# Side-chain replacements in a minibinder against fumarate hydratase

The target is fumarate hydratase from Enterobacterales, possibly a single domain of it.

Target sequence: MSYRKTNIPEEIQAAVGYAVSLLLEAGKPIHMHEITALLQQHAEQASDESLKNHLLHAIRLIADKMN

Starting binder sequence: SIERLRRILNEDKAKMDELLREAEASPRISEENKRAARGHAREFYDAVREVNENAGISRRAAHALMIKAAVNFVKFIMIISQ

This is the structural model for those sequences.
């Protein structure tokens, strides 16, 4: 019975958390552009079209606001 | 190092300050969404404050706070862009 609007933040939250964890493990800087680069890789590999579209949308919004 | 993490967070904080000011002034964002966005901004600021003010913070604790900050920044952006 979940509405799709309520599920979007959880998927994005998990993807961002994972991206930050990868950057930390690699000893790399945790800049938003590094996070969006990893989200892009995630979106390219996603088989779920809904998840892919949500990731691409988030990436675009972050890039627009951070520039 | 923790100092590098603090510098990154402070850059992000400056951007959050700008975006929050714009969101609060926007007539296009509903009061419900402004309230939700404020909640995520608060979580972000709380995480930044803890990393900056906890001189003895462990690397592990700082990393968890970096995740919290980044997640809440992204959720903030998603809400104000609806």
């Amino acid at each position: 019975m979940s509405y799709r609007k309520t599920n979007i933040p959880e998927e994005i939250q998990a993807a961002v958390g994972y991206a930050v964890s990868l950057l930390l493990e690699a000893g790399k800087p945790i800049h938003m552009h590094e996070i969006t680069a990893l989200l892009q890789q995630h979106a390219e590999q996603a088989s779920d079209e809904s998840l892919k579209n949500h990731l691409l949308h988030a990436i675009r919004l972050i890039a627009d606001k951070m520039n | 190092s923790i100092e590098r993490l603090r510098r990154i967070l402070n850059e992000d904080k400056a951007k959050m300050d700008e975006l929050l000011r714009e969101a609060e002034a926007s007539p296009r964002i509903s009061e419900e969404n402004k309230r939700a966005a404020r909640g995520h901004a608060r979580e972000f600021y709380d995480a930044v404050r803890e990393v900056n003010e906890n001189a003895g913070i462990s690397r592990r604790a700082a990393h968890a706070l970096m995740i919290k900050a980044a997640v809440n920044f992204v959720k903030f952006i998603m809400i104000i862009s609806q």

Binding has not been measured; every structure and outcome described here is a computed prediction.

Round 1. F73Y adds a hydroxyl to a ring on binder helix 3 that rests against target M66. The binder bearing it is predicted to perform far below the starting design, which remains the reference. No reliable binding pose emerges, probably because the hydroxyl is hard to accommodate in a close nonpolar contact.

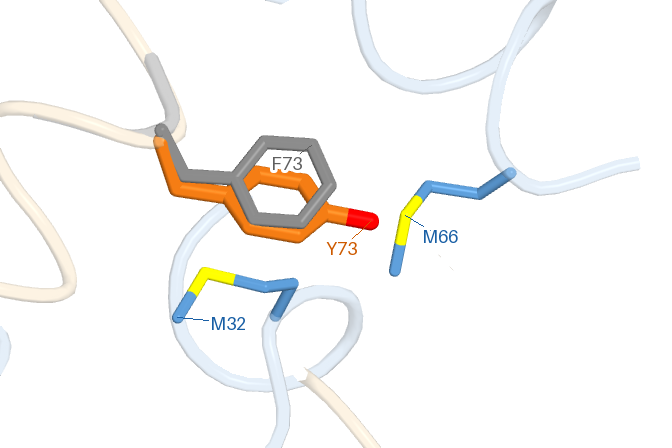
F73Y beside target M32 and M66, with the old side chain in gray, the new one in orange and target residues in blue. These views use one predicted model apiece and draw its polar contacts as dashes; only those that persist from model to model count as bonds in the text.

Round 2. K15T replaces a helix 1 lysine that hydrogen-bonds to the backbone of target K65 and lies against target M66. The predicted consequence for complex formation is a large loss. The variant cannot be placed with confidence; threonine is presumably too short to reach the same backbone site, and it lacks the positive charge.

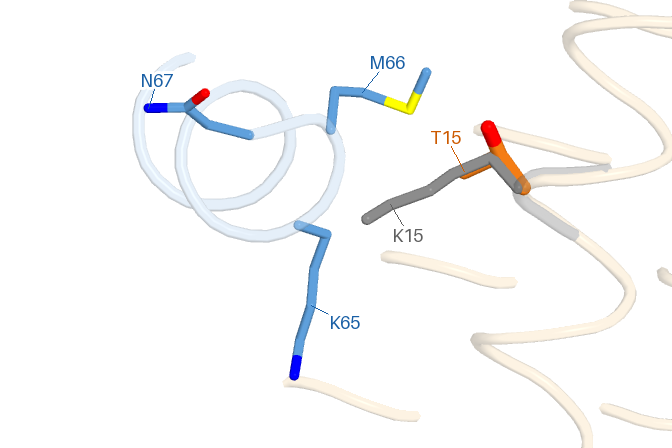
K15T, superimposed on the reference pose, with target K65, M66 and N67.

Round 3. The binder is altered by M78K on helix 3, where methionine contacts target I8, A58 and L61. Its modelled grip is thereby greatly loosened. No dependable pose results, plausibly because a charged amine is costly to bury among these nonpolar side chains.

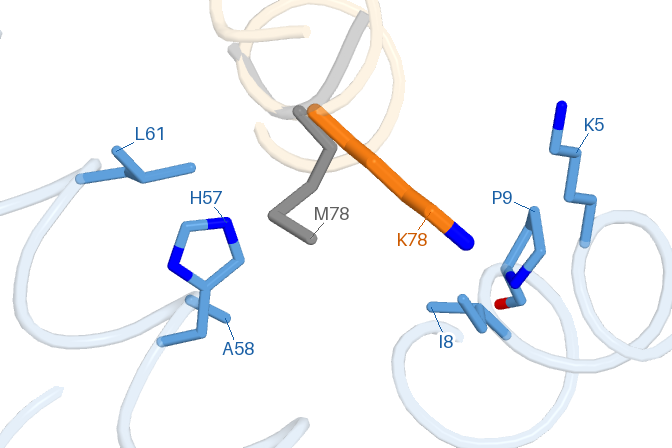
M78K, superimposed on the reference pose, near target I8, A58 and L61.

Round 4. H63R changes a helix 3 residue that leans on target L24. The variant is predicted to perform like the reference, which is retained. Arginine also meets L24, suggesting that this contact does not depend on the histidine ring.

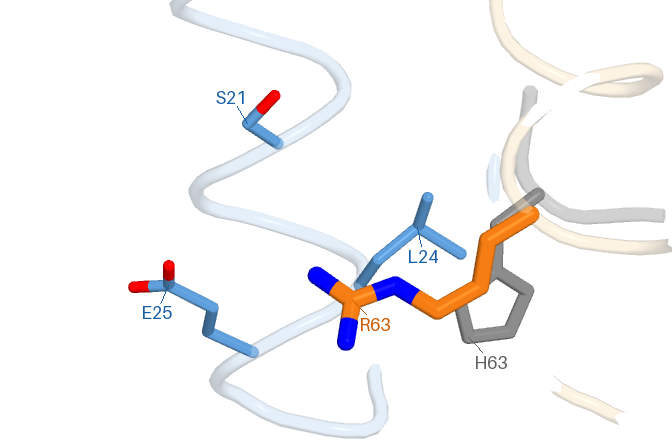
H63R with target S21, L24 and E25.

Round 5. S81D falls near the end of helix 3, where serine touches target L61. The computed effect on association is a large loss. The binding arrangement becomes uncertain, perhaps because a carboxylate gives up water beside the leucine and receives little in return.

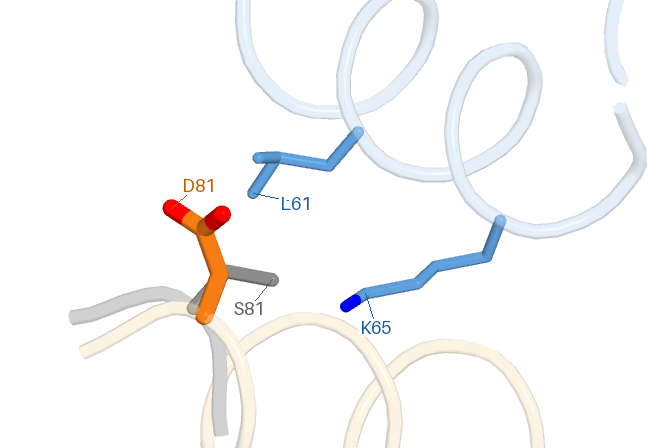
S81D next to target L61 and K65.

Round 6. V74E alters a helix 3 valine seated against V16 and I62, on two helices of the target. The predicted hold on the target becomes far weaker. No credible complex is obtained, most likely because glutamate brings both extra length and a charge into a hydrophobic site.

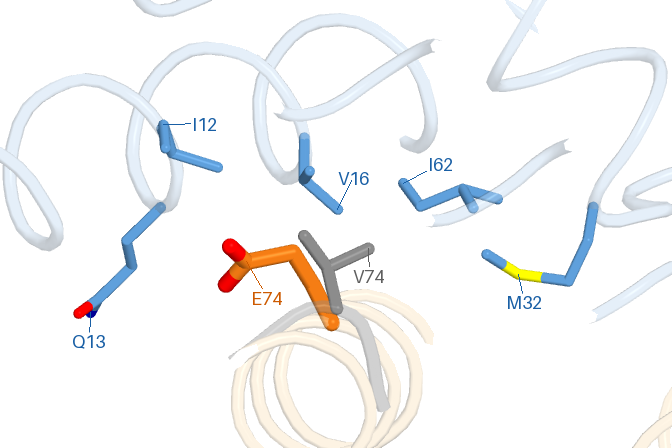
V74E among target V16, M32 and I62.

Round 7. K15E reverses the charge of the helix 1 lysine that engages the target's K65 backbone and M66. The binder carrying it falls far short of the reference in the prediction. Its pose is unresolved. Glutamate cannot donate a hydrogen bond to a backbone carbonyl, so this result and K15T both suggest a need for a long, positively charged donor.

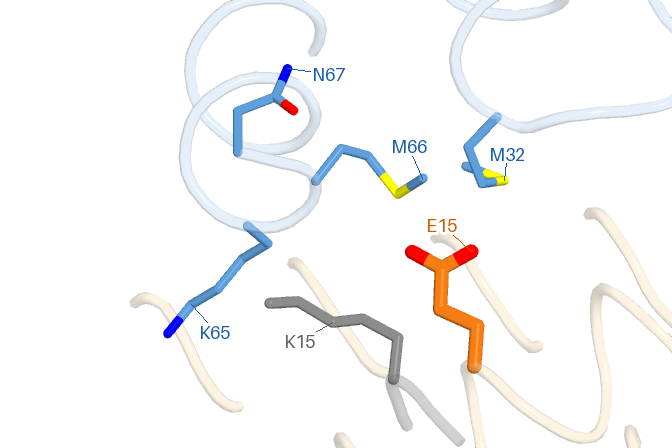
K15E with target K65, M66 and N67.

Round 8. M78L puts a branched side chain in place of the helix 3 methionine that meets target I8, A58 and L61. The predicted consequence for complex formation is a gain, and this variant becomes the reference. L78 keeps target A58 and L61 and trades I8 for Y3. Elsewhere, binder A36, V74 and I79 pick up target K5, M32 and I8, respectively. Leucine, unlike lysine, preserves the nonpolar character and may let neighbouring residues settle closer.

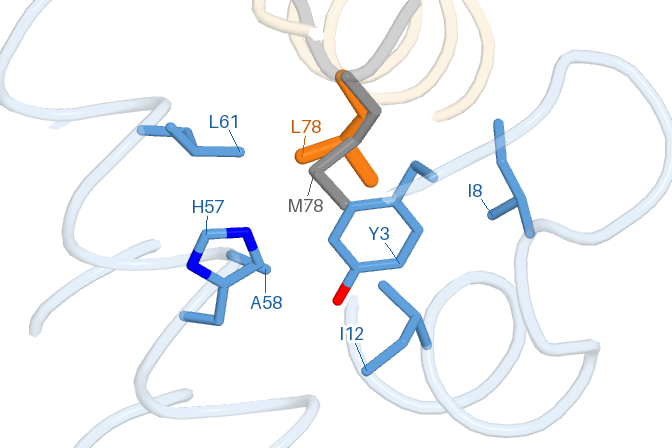
M78L surrounded by target Y3, I8, A58 and L61.

Round 9. The binder is modified by M66L, at a helix 3 position lying against I30 in a target loop. Its computed grip stays about as it was, and the replacement is not kept. Leucine maintains the I30 contact, so either hydrophobic side chain seems adequate.

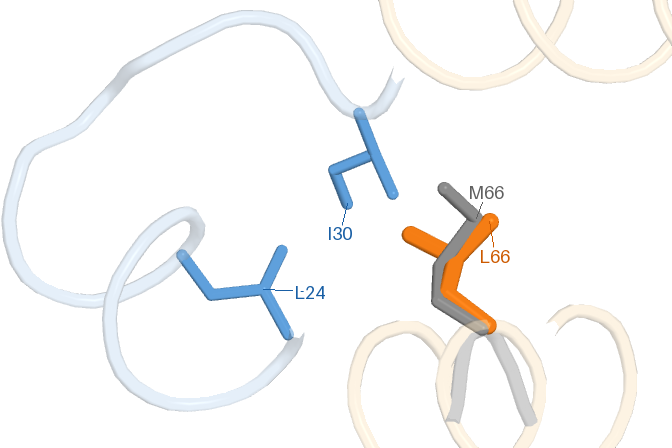
Binder replacement M66L near target L24 and I30.

Round 10. K15E is now applied to the reference containing L78, in which the helix 1 lysine touches target M66 without the backbone hydrogen bond. The variant is predicted to underperform by a wide margin. It has no trustworthy pose, and the hydrogen bond alone cannot explain this. A negative charge may be unfavorable at the C-terminal end of the target helix, where backbone carbonyls are exposed.

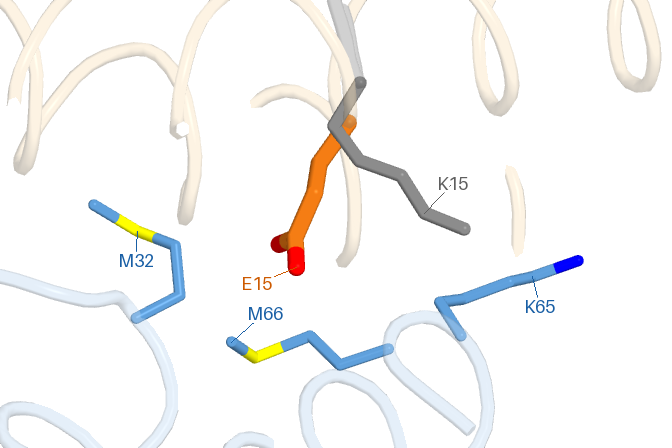
K15E beside target M32, K65 and M66.

Round 11. L78F introduces an aromatic ring where the helix 3 leucine contacts target Y3, A58 and L61. The modelled result for complex formation is a large loss. No convincing pose is found. Taken with the lysine, methionine and leucine results, this points to a nonpolar site with little room for a rigid ring.

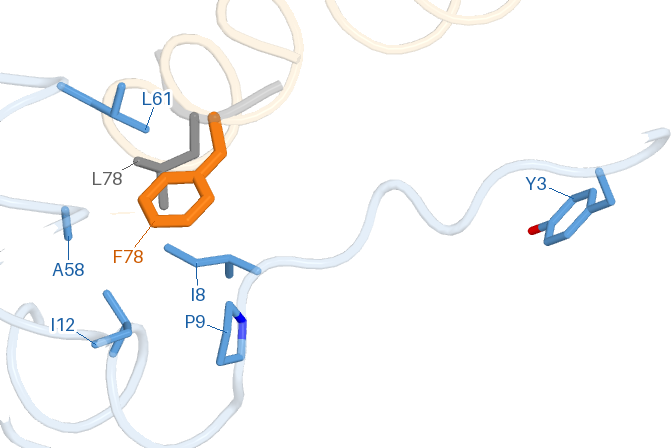
L78F with target Y3, I8, A58 and L61.

Round 12. Q82M alters the binder's last residue, which lies against target Y3 and hydrogen-bonds to its backbone. Predicted binding is essentially unchanged, and the reference stands. Methionine makes no lasting target contact, and binder A36 loses target K5, implying that these peripheral interactions contribute little.

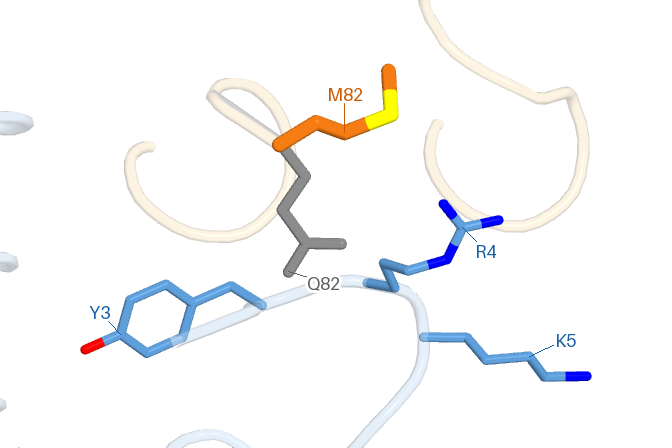
Q82M near target Y3, R4 and K5.

Round 13. R4Q removes a positive charge early in binder helix 1, where arginine only grazes target G27. The binder bearing it is predicted to outperform the reference by a large margin and takes its place. Glutamine just brushes target P29, while binder V74 loses target M32 and binder Q82 loses its hydrogen bond to target Y3. These contacts do not explain the gain. Reduced repulsion from nearby target K28 is one untested possibility.

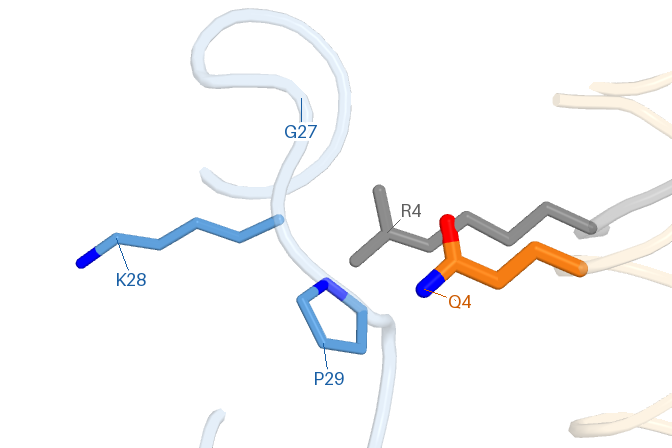
Binder replacement R4Q with target G27, K28 and P29.

Round 14. I77L moves the branch point of a helix 3 side chain nestled among target L61, I62, K65 and M66. The computed consequence for the complex is a large loss. The binder no longer takes a well-defined position. Since the two residues match in size and are both nonpolar, the site probably depends on the particular shape of isoleucine.

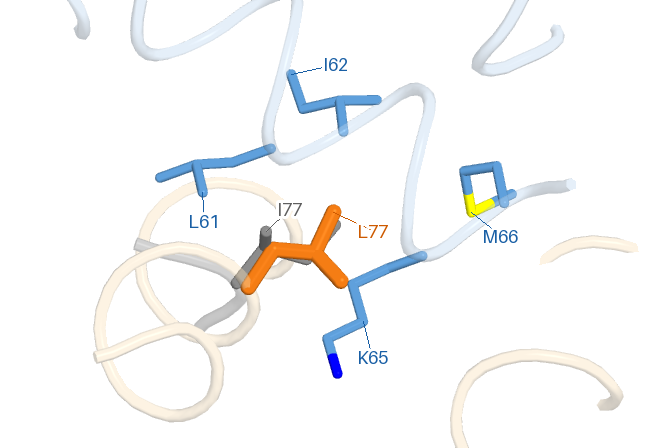
I77L among target L61, I62, K65 and M66.

Round 15. The binder is changed by K75W on helix 3, where lysine touches target I8 and Q13 and hydrogen-bonds to the latter. Its predicted grip is thereby much loosened. Tryptophan lies against target P9, I12 and Q13 but makes no hydrogen bond. The added nonpolar surface apparently cannot make up for that bond, and its bulk may disturb the fit.

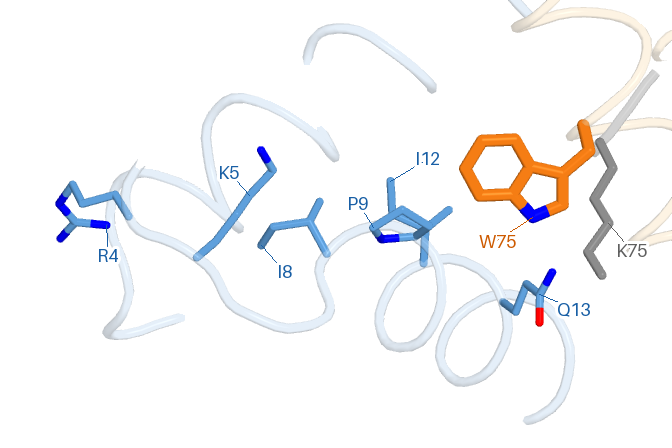
K75W with target I8, P9, I12 and Q13.

Round 16. K75T places a small polar residue at the same position, replacing the lysine that contacts target I8 and bonds to target Q13. This binder is predicted to outperform the reference, and the replacement is carried forward with M78L and R4Q. Threonine keeps a hydrogen bond to Q13 without the lysine's other contacts, and binder V74 regains target M32. In light of K75W, a compact partner for Q13 seems to let helix 3 seat better.

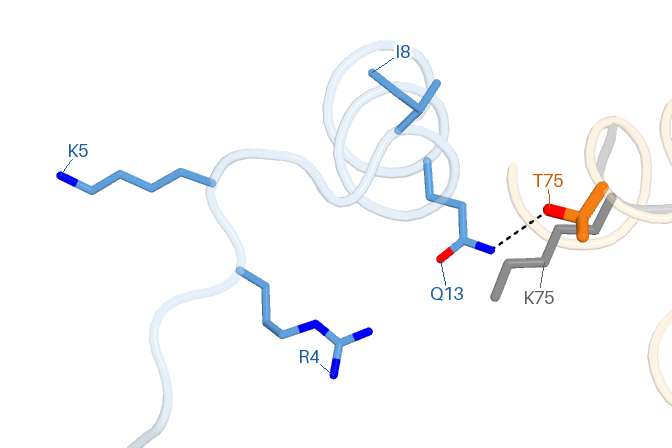
K75T near target I8 and Q13.

Round 17. I29V shortens a binder loop residue that has no persistent contact with the target. The predicted effect on complex formation is negligible, so the reference keeps isoleucine. Valine is likewise away from the interface, and the loop appears to tolerate the smaller side chain.

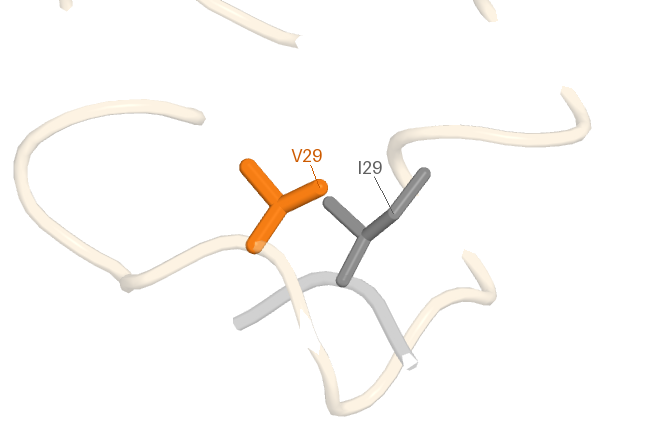
I29V, with no target residue near enough to be shown.

Round 18. E18Q neutralizes a helix 1 glutamate that does not consistently touch the target. The modelled grip remains much as it was, and the replacement is set aside. Glutamine also finds no regular partner on the target, suggesting that this charge matters little to association.

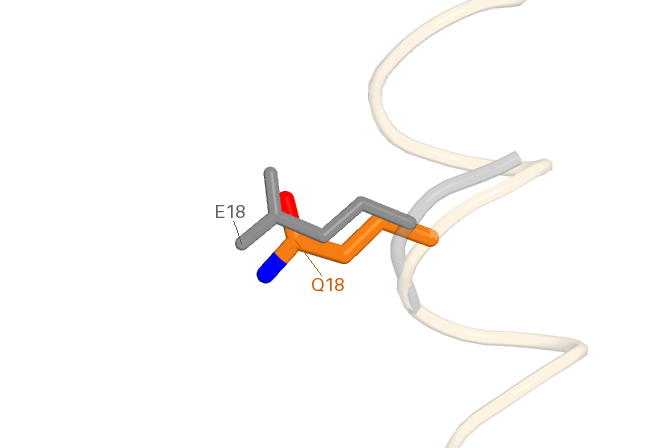
E18Q, with no target residue within drawing distance.

Round 19. V71Q puts a longer, polar side chain on helix 3 where valine meets target Q13 and V16. The binder bearing it is expected to perform like the reference, which is unchanged. Glutamine keeps both contacts, reaches target G17 and hydrogen-bonds to the backbone of target Q13. The cost of stripping water from its amide may cancel these additions.

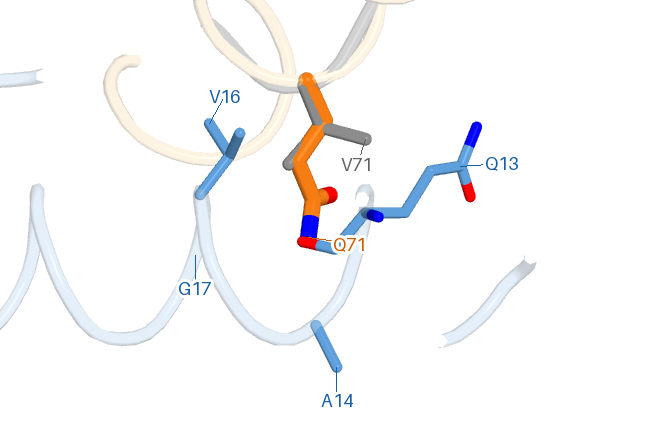
V71Q alongside target Q13, A14, V16 and G17.

The best design in the series carries R4Q/K75T/M78L. It ranks far above the starting design in predicted binding, and its interface is modelled with confidence.

Final binder sequence: SIEQLRRILNEDKAKMDELLREAEASPRISEENKRAARGHAREFYDAVREVNENAGISRRAAHALMIKAAVNFVTFILIISQ

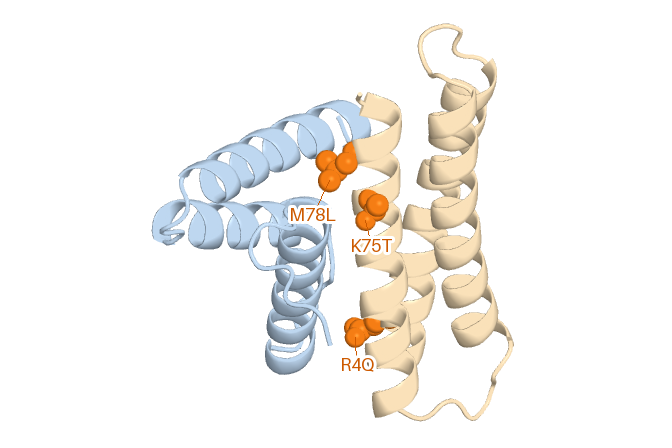
The final complex, with the target in pale blue, the binder in pale orange and the side chains of R4Q/K75T/M78L as orange spheres.

The predictions favor a binder that lays a closely fitted, mostly nonpolar face of helix 3 across the target's helices. Binder F73 meets target M32 and M66; V74 meets target V16, M32 and I62; I77 meets target I62, K65 and M66; and L78 meets target A58 and L61. Shape appears to count along with hydrophobicity: phenylalanine is preferred to tyrosine at 73, isoleucine to leucine at 77, and leucine to methionine or phenylalanine at 78. The charged residues tried on this face, glutamate at 74, lysine at 78 and aspartate at 81, are all strongly disfavored.

Around this core, the predictions favor lysine at binder position 15, reaching the backbone of target K65, over threonine or glutamate. At binder position 75 they favor a small hydrogen-bonding partner for target Q13 and penalize bulky tryptophan. At binder position 4 they prefer neutral glutamine to arginine, although the reason is unclear. Binder positions 18, 29, 63, 66, 71 and 82 each tolerate the replacement tried without predicted benefit, even where it adds a hydrogen bond.